# Designing a minibinder for Ureaplasma YbeY

The target is the rRNA maturation RNase YbeY from Ureaplasma, and the binder is a 64-residue miniprotein. All structures and effects on binding described here come from computational prediction, not from experiments.

Target sequence: MIYSLYNQSADFNLSKYEPLIKMLIETIEAHLKLPSDRIFELFFVDDDEIREINFNYREKDAITDVVSLESDPSHFSPILGEVYVCVPQTQRQAITYQHSFKRELCFLITHGILHLLGYDHLTTKDEQVMFGLQEEILNKLGITRHE

Starting binder: GLSEQEIEMLFKIAEEAYEEYLKKVEEEGEATEEIFEEYIERLIYLLTSYLILVAKRHARREKR

Modelled complex:
Amino acid sequence: MIYSLYNQSADFNLSKYEPLIKMLIETIEAHLKLPSDRIFELFFVDDDEIREINFNYREKDAITDVVSLESDPSHFSPILGEVYVCVPQTQRQAITYQHSFKRELCFLITHGILHLLGYDHLTTKDEQVMFGLQEEILNKLGITRHE
Amino acid sequence: GLSEQEIEMLFKIAEEAYEEYLKKVEEEGEATEEIFEEYIERLIYLLTSYLILVAKRHARREKR
Repeated sequence: MIYSLYNQSADFNLSKYEPLIKMLIETIEAHLKLPSDRIFELFFVDDDEIREINFNYREKDAITDVVSLESDPSHFSPILGEVYVCVPQTQRQAITYQHSFKRELCFLITHGILHLLGYDHLTTKDEQVMFGLQEEILNKLGITRHE
Repeated sequence: GLSEQEIEMLFKIAEEAYEEYLKKVEEEGEATEEIFEEYIERLIYLLTSYLILVAKRHARREKR
């Protein structure tokens, strides 16, 4: 996959997590047998920005954890789109779910990328497929619920 | 203007298109005119598609 990382979160140390994020994306690519030409952008943002994106894209004036903006809803193009991850919300969810920040960050990035690839959770079956893939990918990295 | 990261993406995309071309040449045993034309069309398609994504993102941010 071809991608860029944008740090737009004030207190996030992206350089610390870049090797992990690279390994995660490589693991997703290998697990799903994706073509090498898939292109996306990954943004790390704060509460105000994710709230604004969520309002503008989903018509919800609320903080959320991740927003995926698909470039082509038909999924025909190799240009997948954009993933926005809210770092403060990731931190709060890590505490709430009793996971490491590392675990929660990887979970949300994976979730956002799967949405760009056309996975969703509109039905219970689709939800089970998506969460199953997320767990398999994290397990391949050695990042489990105990991390 | 394009950001530094956006410019880096153009180079990464160009590299991917060129690597695809080199693999095709290796498989065919030679660099034919048809393989080169496919490479150019592929390169233009990917670069144009990415620039459209960037332009749409900039337009969304300008409306704020």

Two binder helices form most of the starting interface. Helix 1 lies against the target's first strand, around Ile2 to Tyr6, and reaches target Ile39, Ser36 and Asp37. Helix 2 covers the target loop holding Pro78 and Ile79, and its arginines at 42, 57 and 60 pair with target Asp37, Glu41 and Glu82, respectively. In the binder's tail, Arg64 meets target Glu52.

Each mutant is made from the running best, initially this design, and compared with it. All substitutions are in the binder.

## What do Leu53Lys and Arg57Ala do?

Predicted binding is greatly reduced. On helix 2, Leu53 packs against target Glu41, Ile79 and Gly81. Lys53 keeps Ile79 and forms salt bridges with Glu41 and Glu82, but Ala57 gives up the arginine's bridge to Glu41 and its packing against target Phe43 and Glu82. The new lysine apparently cannot stand in for the two original side chains.

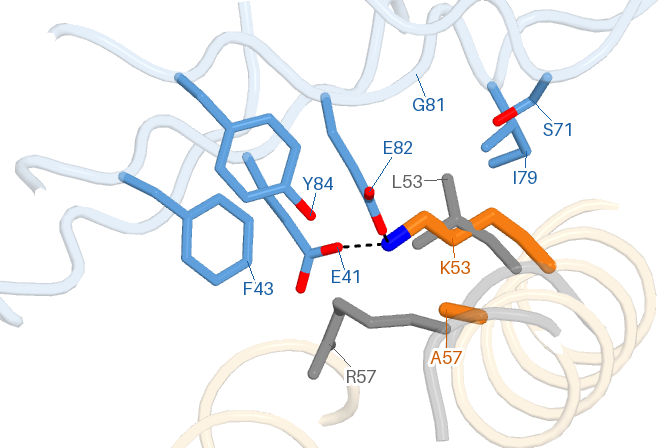
Leu53Lys and Arg57Ala near target Glu41, Phe43, Ile79 and Glu82, with old side chains in gray, new ones in orange and target residues in blue. Only one of the repeated predictions is pictured each time, with dashes for its possible hydrogen bonds; some don't hold up in repeat predictions, and the text doesn't count them.

## How does Leu53Phe fare with Arg61Leu?

This mutant is a poorer predicted binder. The phenyl ring keeps the leucine's partners and adds target Ser71 and Glu82. Further along helix 2, Arg61 only grazes target Gln8, Phe43 and Tyr84, and Leu61 makes no lasting contact. The contacts offer little explanation, though removing a positive charge near an acidic surface may matter.

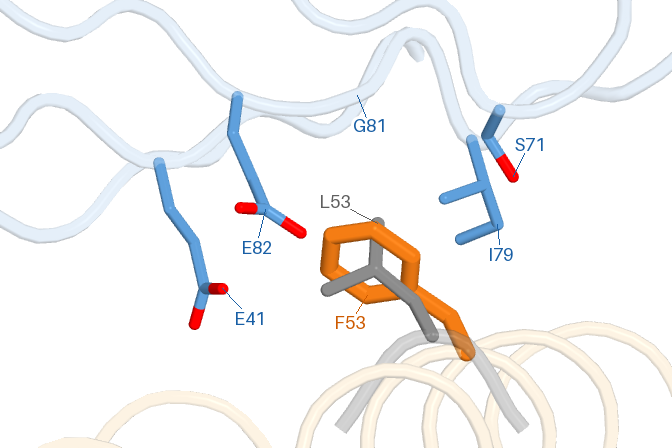
Leu53Phe among target Glu41, Ser71, Ile79, Gly81 and Glu82.

## What follows from Gln5Asn, Glu16Asp and Tyr45Trp?

The predicted effect is negative. Asn5 still touches target Tyr6, and Trp45 still rests on target Pro78. The clearest change is on helix 1, where the shorter Asp16 retains target Ile2 but loses Asp37 and the hydrogen bond to Ser36. Reach may therefore matter at position 16.

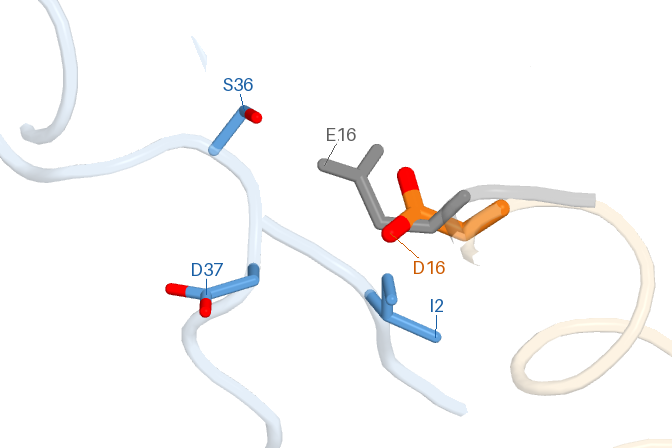
Glu16Asp beside target Ile2, Ser36 and Asp37.

## What happens with Gln5Asp, Met9Val and Lys12Leu?

These helix 1 substitutions are predicted to destabilize the complex considerably. Asp5 stays against target Tyr6, but the short, branched Val9 hardly reaches target Ile2, Tyr3 and Ser4, which methionine covers. Leu12 keeps Ile2 but cannot donate the lysine's hydrogen bond to the Tyr3 backbone. Together they seem to loosen the hold on the first strand.

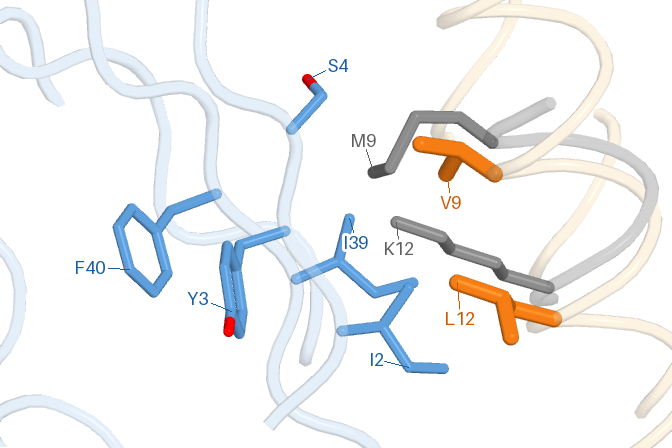
Met9Val and Lys12Leu along target Ile2, Tyr3, Ser4 and Ile39.

## How does the binder respond to Ser3Ile, Ser49Ile and Arg57Lys?

It becomes a much poorer predicted binder. No reliable bound arrangement emerges, so the new contacts are unknown. Ser3, before helix 1, only brushes target Tyr6, whereas Ser49 sits against target Ile79 and Arg57 pairs with target Glu41. Crowding at 49 or shorter reach at 57 could be responsible.

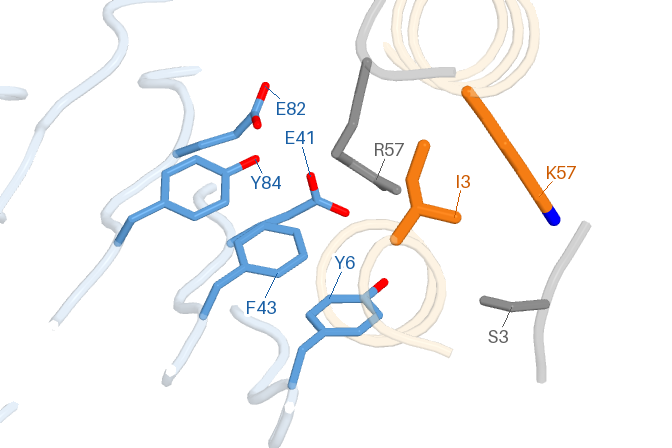
Arg57Lys and Ser3Ile, overlaid on the earlier design's pose, near target Tyr6, Glu41, Phe43 and Glu82.

## What is the effect of Glu16Gln and Arg60Glu?

Predicted binding is sharply reduced. Gln16 preserves the contact with target Ile2 and the hydrogen bond to Ser36, though it loses Asp37. Near the end of helix 2, Glu60 forfeits the salt bridge to target Glu82 and has no regular partner. Binder Arg57 picks up Glu82, but reversing a charge beside that acid remains the likelier cause.

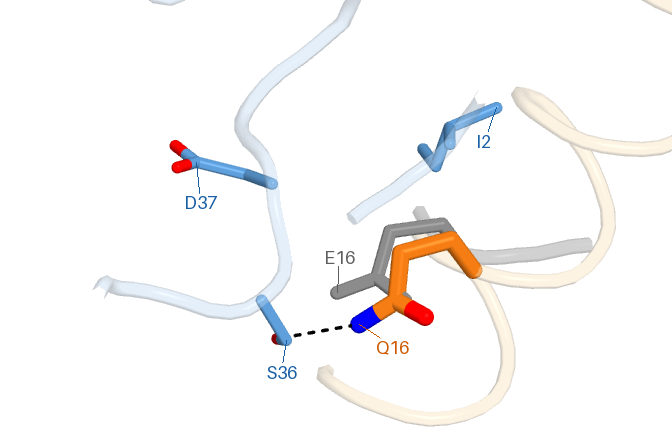
Glu16Gln next to target Ile2, Ser36 and Asp37.

## Where do Leu53Ile and Arg64Glu lead?

The predicted effect is strongly negative. Ile53, branched closer to the backbone, touches target Ser71 and Ile79 but leaves Glu41 and Gly81. In the tail, Glu64 replaces a salt bridge to target Glu52 with a negative charge close to both Glu49 and Glu52. Altered packing and repulsion may both contribute.

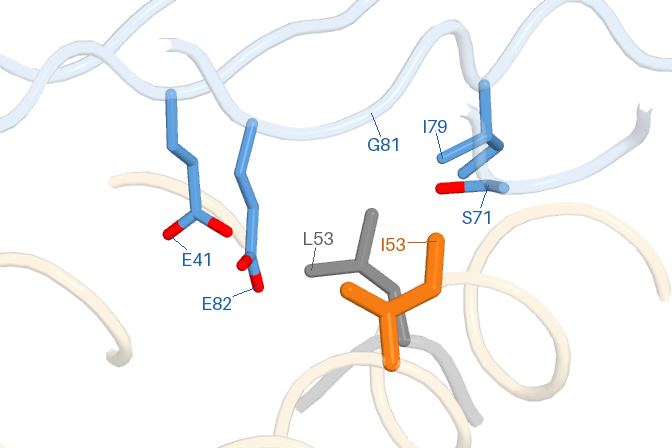
Leu53Ile among target Glu41, Ser71, Ile79 and Gly81.

## What comes of Arg42Glu and His58Arg?

This pair is predicted to destabilize the complex. Position 58 on helix 2 has no consistent target contact with either side chain. That points toward position 42, where an arginine that packs and pairs with target Asp37 gives way to an acid expected to repel it.

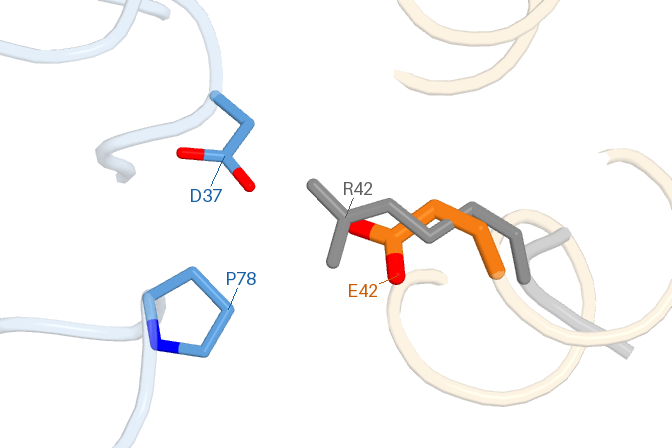
Arg42Glu near target Asp37 and Pro78.

## How do Lys12Met, Glu16Leu and Arg64Lys play out?

Predicted binding is essentially unchanged. Met12 and Leu16 keep the packing against target Ile2, and Leu16 also keeps Ser36 and Asp37, but the hydrogen bonds to Tyr3 and Ser36 disappear. Lys64 only skims target Glu49 and Glu52. Either these polar contacts are dispensable or greasier packing offsets their loss. The starting design remains the running best.

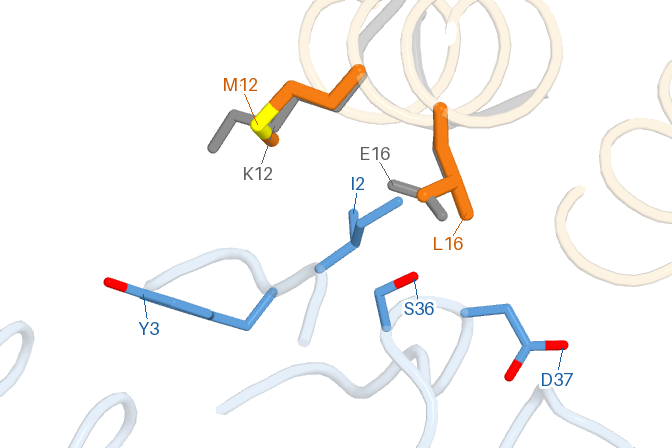
Glu16Leu and Lys12Met beside target Ile2, Tyr3, Ser36 and Asp37.

## What do Leu46Phe and Val54Glu bring?

They give a far poorer predicted binder. On helix 2, Phe46 meets target Pro78 just as leucine does. Val54 is only marginally in touch with target Glu41, and Glu54 has no stable contact, while binder Tyr50 loses its packing against Glu41. Extra bulk at 46 or another acid near Glu41 might disturb the fit, but the contacts do not settle which.

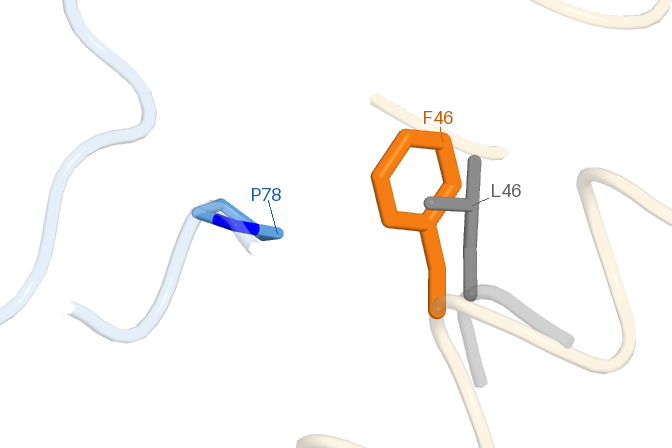
Leu46Phe at target Pro78, with the old binder overlaid on the new pose.

## What happens when Glu16Phe joins Leu53Phe?

Predicted binding is improved, and this mutant becomes the running best. Phe16 lays a ring against target Ile2, Ser36 and Asp37, removing an acid from beside Asp37. Phe53 leaves target Glu41 but covers Ser71, Ile79, Gly81 and Glu82. Binder Ser49 and Tyr50 also gain contacts with target Pro78 and Ile79, respectively. Since Phe53 appeared earlier in a poorer predicted binder, Phe16 is a tempting explanation, but neither is tested alone.

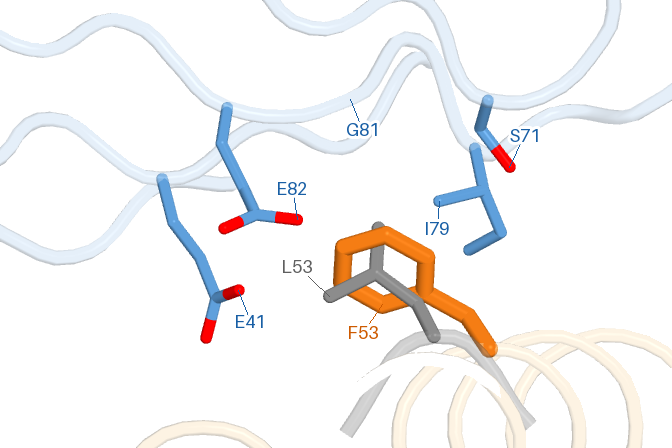
Leu53Phe against target Ser71, Ile79, Gly81 and Glu82, with Glu41 nearby.

## How do Gln5Tyr, Met9Leu and Tyr45Trp affect the complex?

They are predicted to stabilize it, and all are carried into the new running best. Tyr5 gives up a backbone hydrogen bond with target Tyr6 but spreads its ring across Tyr6, Glu41 and Phe43. Leu9 keeps the methionine's contacts with target Ile2, Tyr3, Ser4 and Ile39 and adds Glu41. Trp45 stays on target Pro78. Broader coverage of the strands by helix 1 plausibly explains the gain.

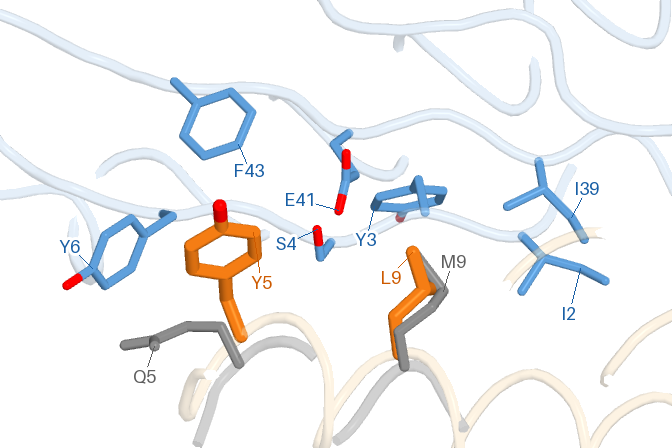
Met9Leu and Gln5Tyr over target Ile2, Tyr3, Ser4, Tyr6, Ile39, Glu41 and Phe43.

## What results from Glu6Tyr and Arg42Met?

The predicted effect is markedly negative. Position 6 on helix 1 stays peripheral, trading a glancing contact with target Glu41 for one with target Tyr6. The uncharged Met42 loses both the packing and the salt bridge with target Asp37. As with Arg42Glu, the result suggests that this aspartate favors a positive partner.

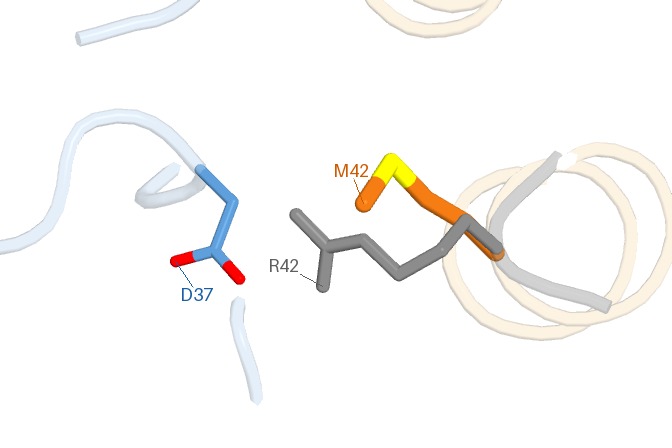
Arg42Met beside target Asp37.

## How does the design take Arg42Lys, Arg60Tyr and Arg64Ala?

Predicted binding stays about level, and the running best is retained. Lys42 preserves the salt bridge to target Asp37. Tyr60 loses the bridge to target Glu82 but still packs against target Tyr57 and hydrogen-bonds to the Asn56 backbone, which may compensate. Arg64 rests on target Asn56 and Tyr57 in the running best, and Ala64 drops those contacts at no evident net cost.

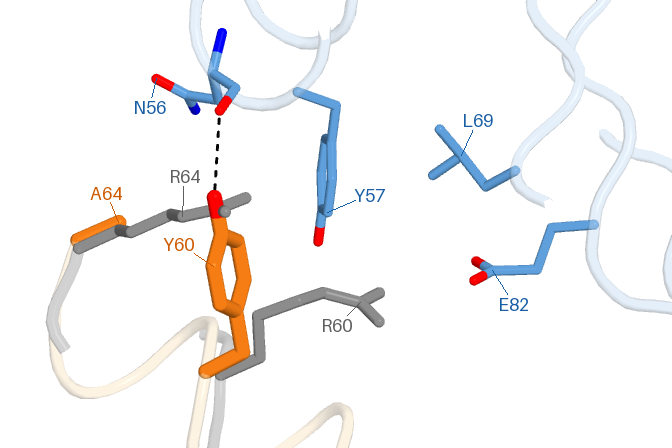
Arg60Tyr and Arg64Ala near target Asn56, Tyr57 and Glu82.

## What changes with Leu9Lys and Phe53Gln?

The mutant is a much poorer predicted binder, and its position on the target is too uncertain to assign contacts. Each helix loses a well-packed hydrophobic side chain: Leu9 from between target Ile2 and Ile39, and Phe53 from beside target Ile79. Flexible polar replacements probably fill these sites less well, and burying a charge at 9 could be costly.

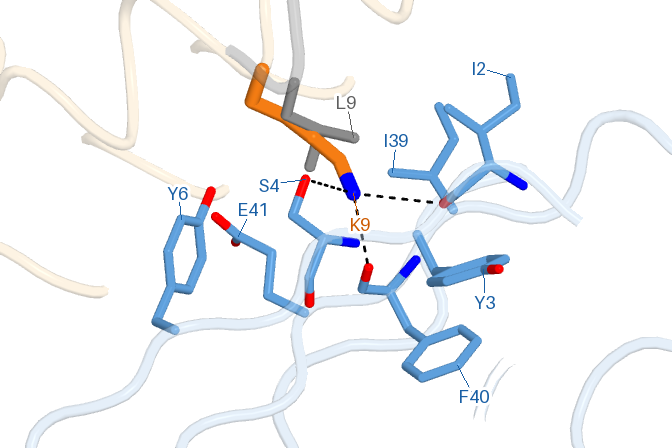
Leu9Lys near target Ile2, Tyr3, Ser4, Ile39 and Glu41.

## What do Arg57Asn and Arg60His do together?

Predicted binding is reduced. Arg57 bridges target Glu41 and Glu82 in the running best, while the short, neutral Asn57 holds neither. His60 keeps its contacts with target Tyr57 but has a hydrogen bond to Glu82 in place of a salt bridge. Binder Arg61 now pairs with Glu41, apparently without making up for the lost charges.

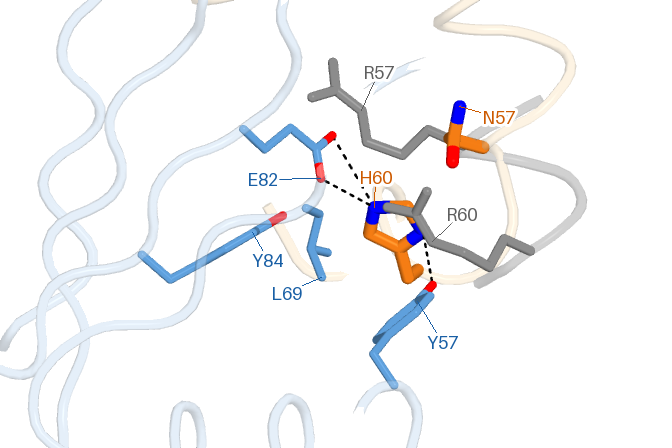
Arg60His and Arg57Asn near target Tyr57, Glu82 and Tyr84, with the old binder overlaid on the new pose.

## What is the outcome of Tyr39Phe, Phe53His and Arg64Gln?

This mutant is a better predicted binder and takes over as the running best. His53 still packs against target Ile79 and Glu82 and, although it leaves Ser71 and Gly81, now hydrogen-bonds to both Glu41 and Glu82. A polar ring seems well suited to this meeting of a hydrophobic residue and two acids. Gln64 adds a hydrogen bond to target Asn56, while position 39 on helix 2 stays clear of the target. Their separate contributions are unknown.

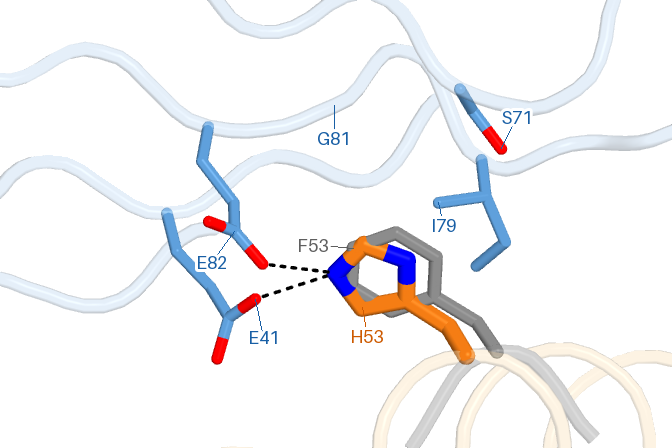
Phe53His among target Glu41, Ile79 and Glu82.

## What about Leu46Val and Arg60Phe?

They are predicted to destabilize the complex substantially. The smaller Val46 still touches target Pro78. Phe60 packs against target Asn56 and Tyr57 but loses the hydrogen bond to Tyr57 and the salt bridge to Glu82, both of which binder Arg61 takes up. Binder Gln64 also loses its bond to Asn56. Because Tyr60 was tolerated earlier, the missing charge alone seems an insufficient explanation. The lack of a hydrogen-bonding group, or thinner packing at 46, may matter.

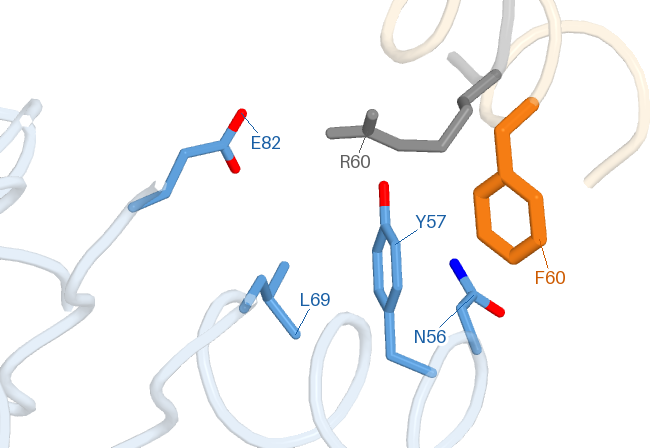
Arg60Phe near target Asn56, Tyr57 and Glu82.

## Which design ranks highest overall?

It is the one carrying Gln5Tyr, Met9Leu, Glu16Phe, Tyr39Phe, Tyr45Trp, Leu53His and Arg64Gln. It is a far better predicted binder than the start, and its interface is modelled with confidence.

Final binder: GLSEYEIELLFKIAEFAYEEYLKKVEEEGEATEEIFEEFIERLIWLLTSYLIHVAKRHARREKQ

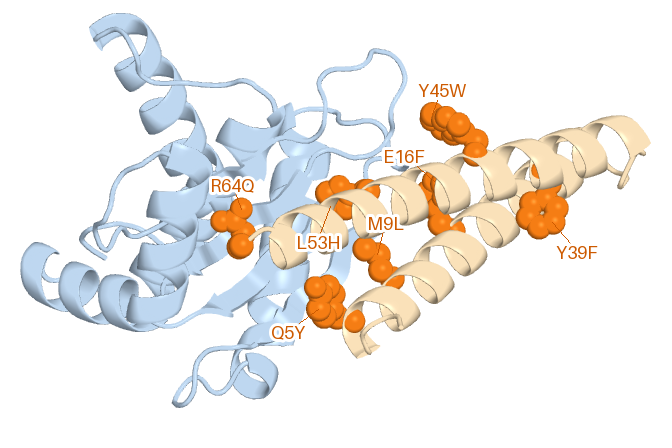
The final complex, with the target in pale blue, the binder in pale orange and side chains that differ from the start as orange spheres.

## What does this target want from a binder?

The predictions favor hydrophobic coverage along helix 1: tyrosine at 5 over target Tyr6 and Phe43, leucine at 9 on the first strand, and phenylalanine at 16 against target Ile2, Ser36 and Asp37. On helix 2, they favor Trp45, Leu46, Ser49 and Tyr50 along the target loop from Phe76 to Ile79, with histidine at 53 touching Ile79 while hydrogen-bonding to Glu41 and Glu82.

For the target's acids, the predictions favor arginine or lysine at 42 opposite Asp37, and arginine at 57 between Glu41 and Glu82. Position 60 appears to need a side chain that can both pack against target Tyr57 and form a hydrogen bond, such as arginine or tyrosine. Position 64 is more permissive, with glutamine in the best design.

The predictions argue against acids at 42, 54, 60 and 64, valine or lysine at 9, aspartate at 16, and replacing Leu46, Ser49 or Arg57. Because every mutant combines substitutions, these preferences are inferences from groups of changes.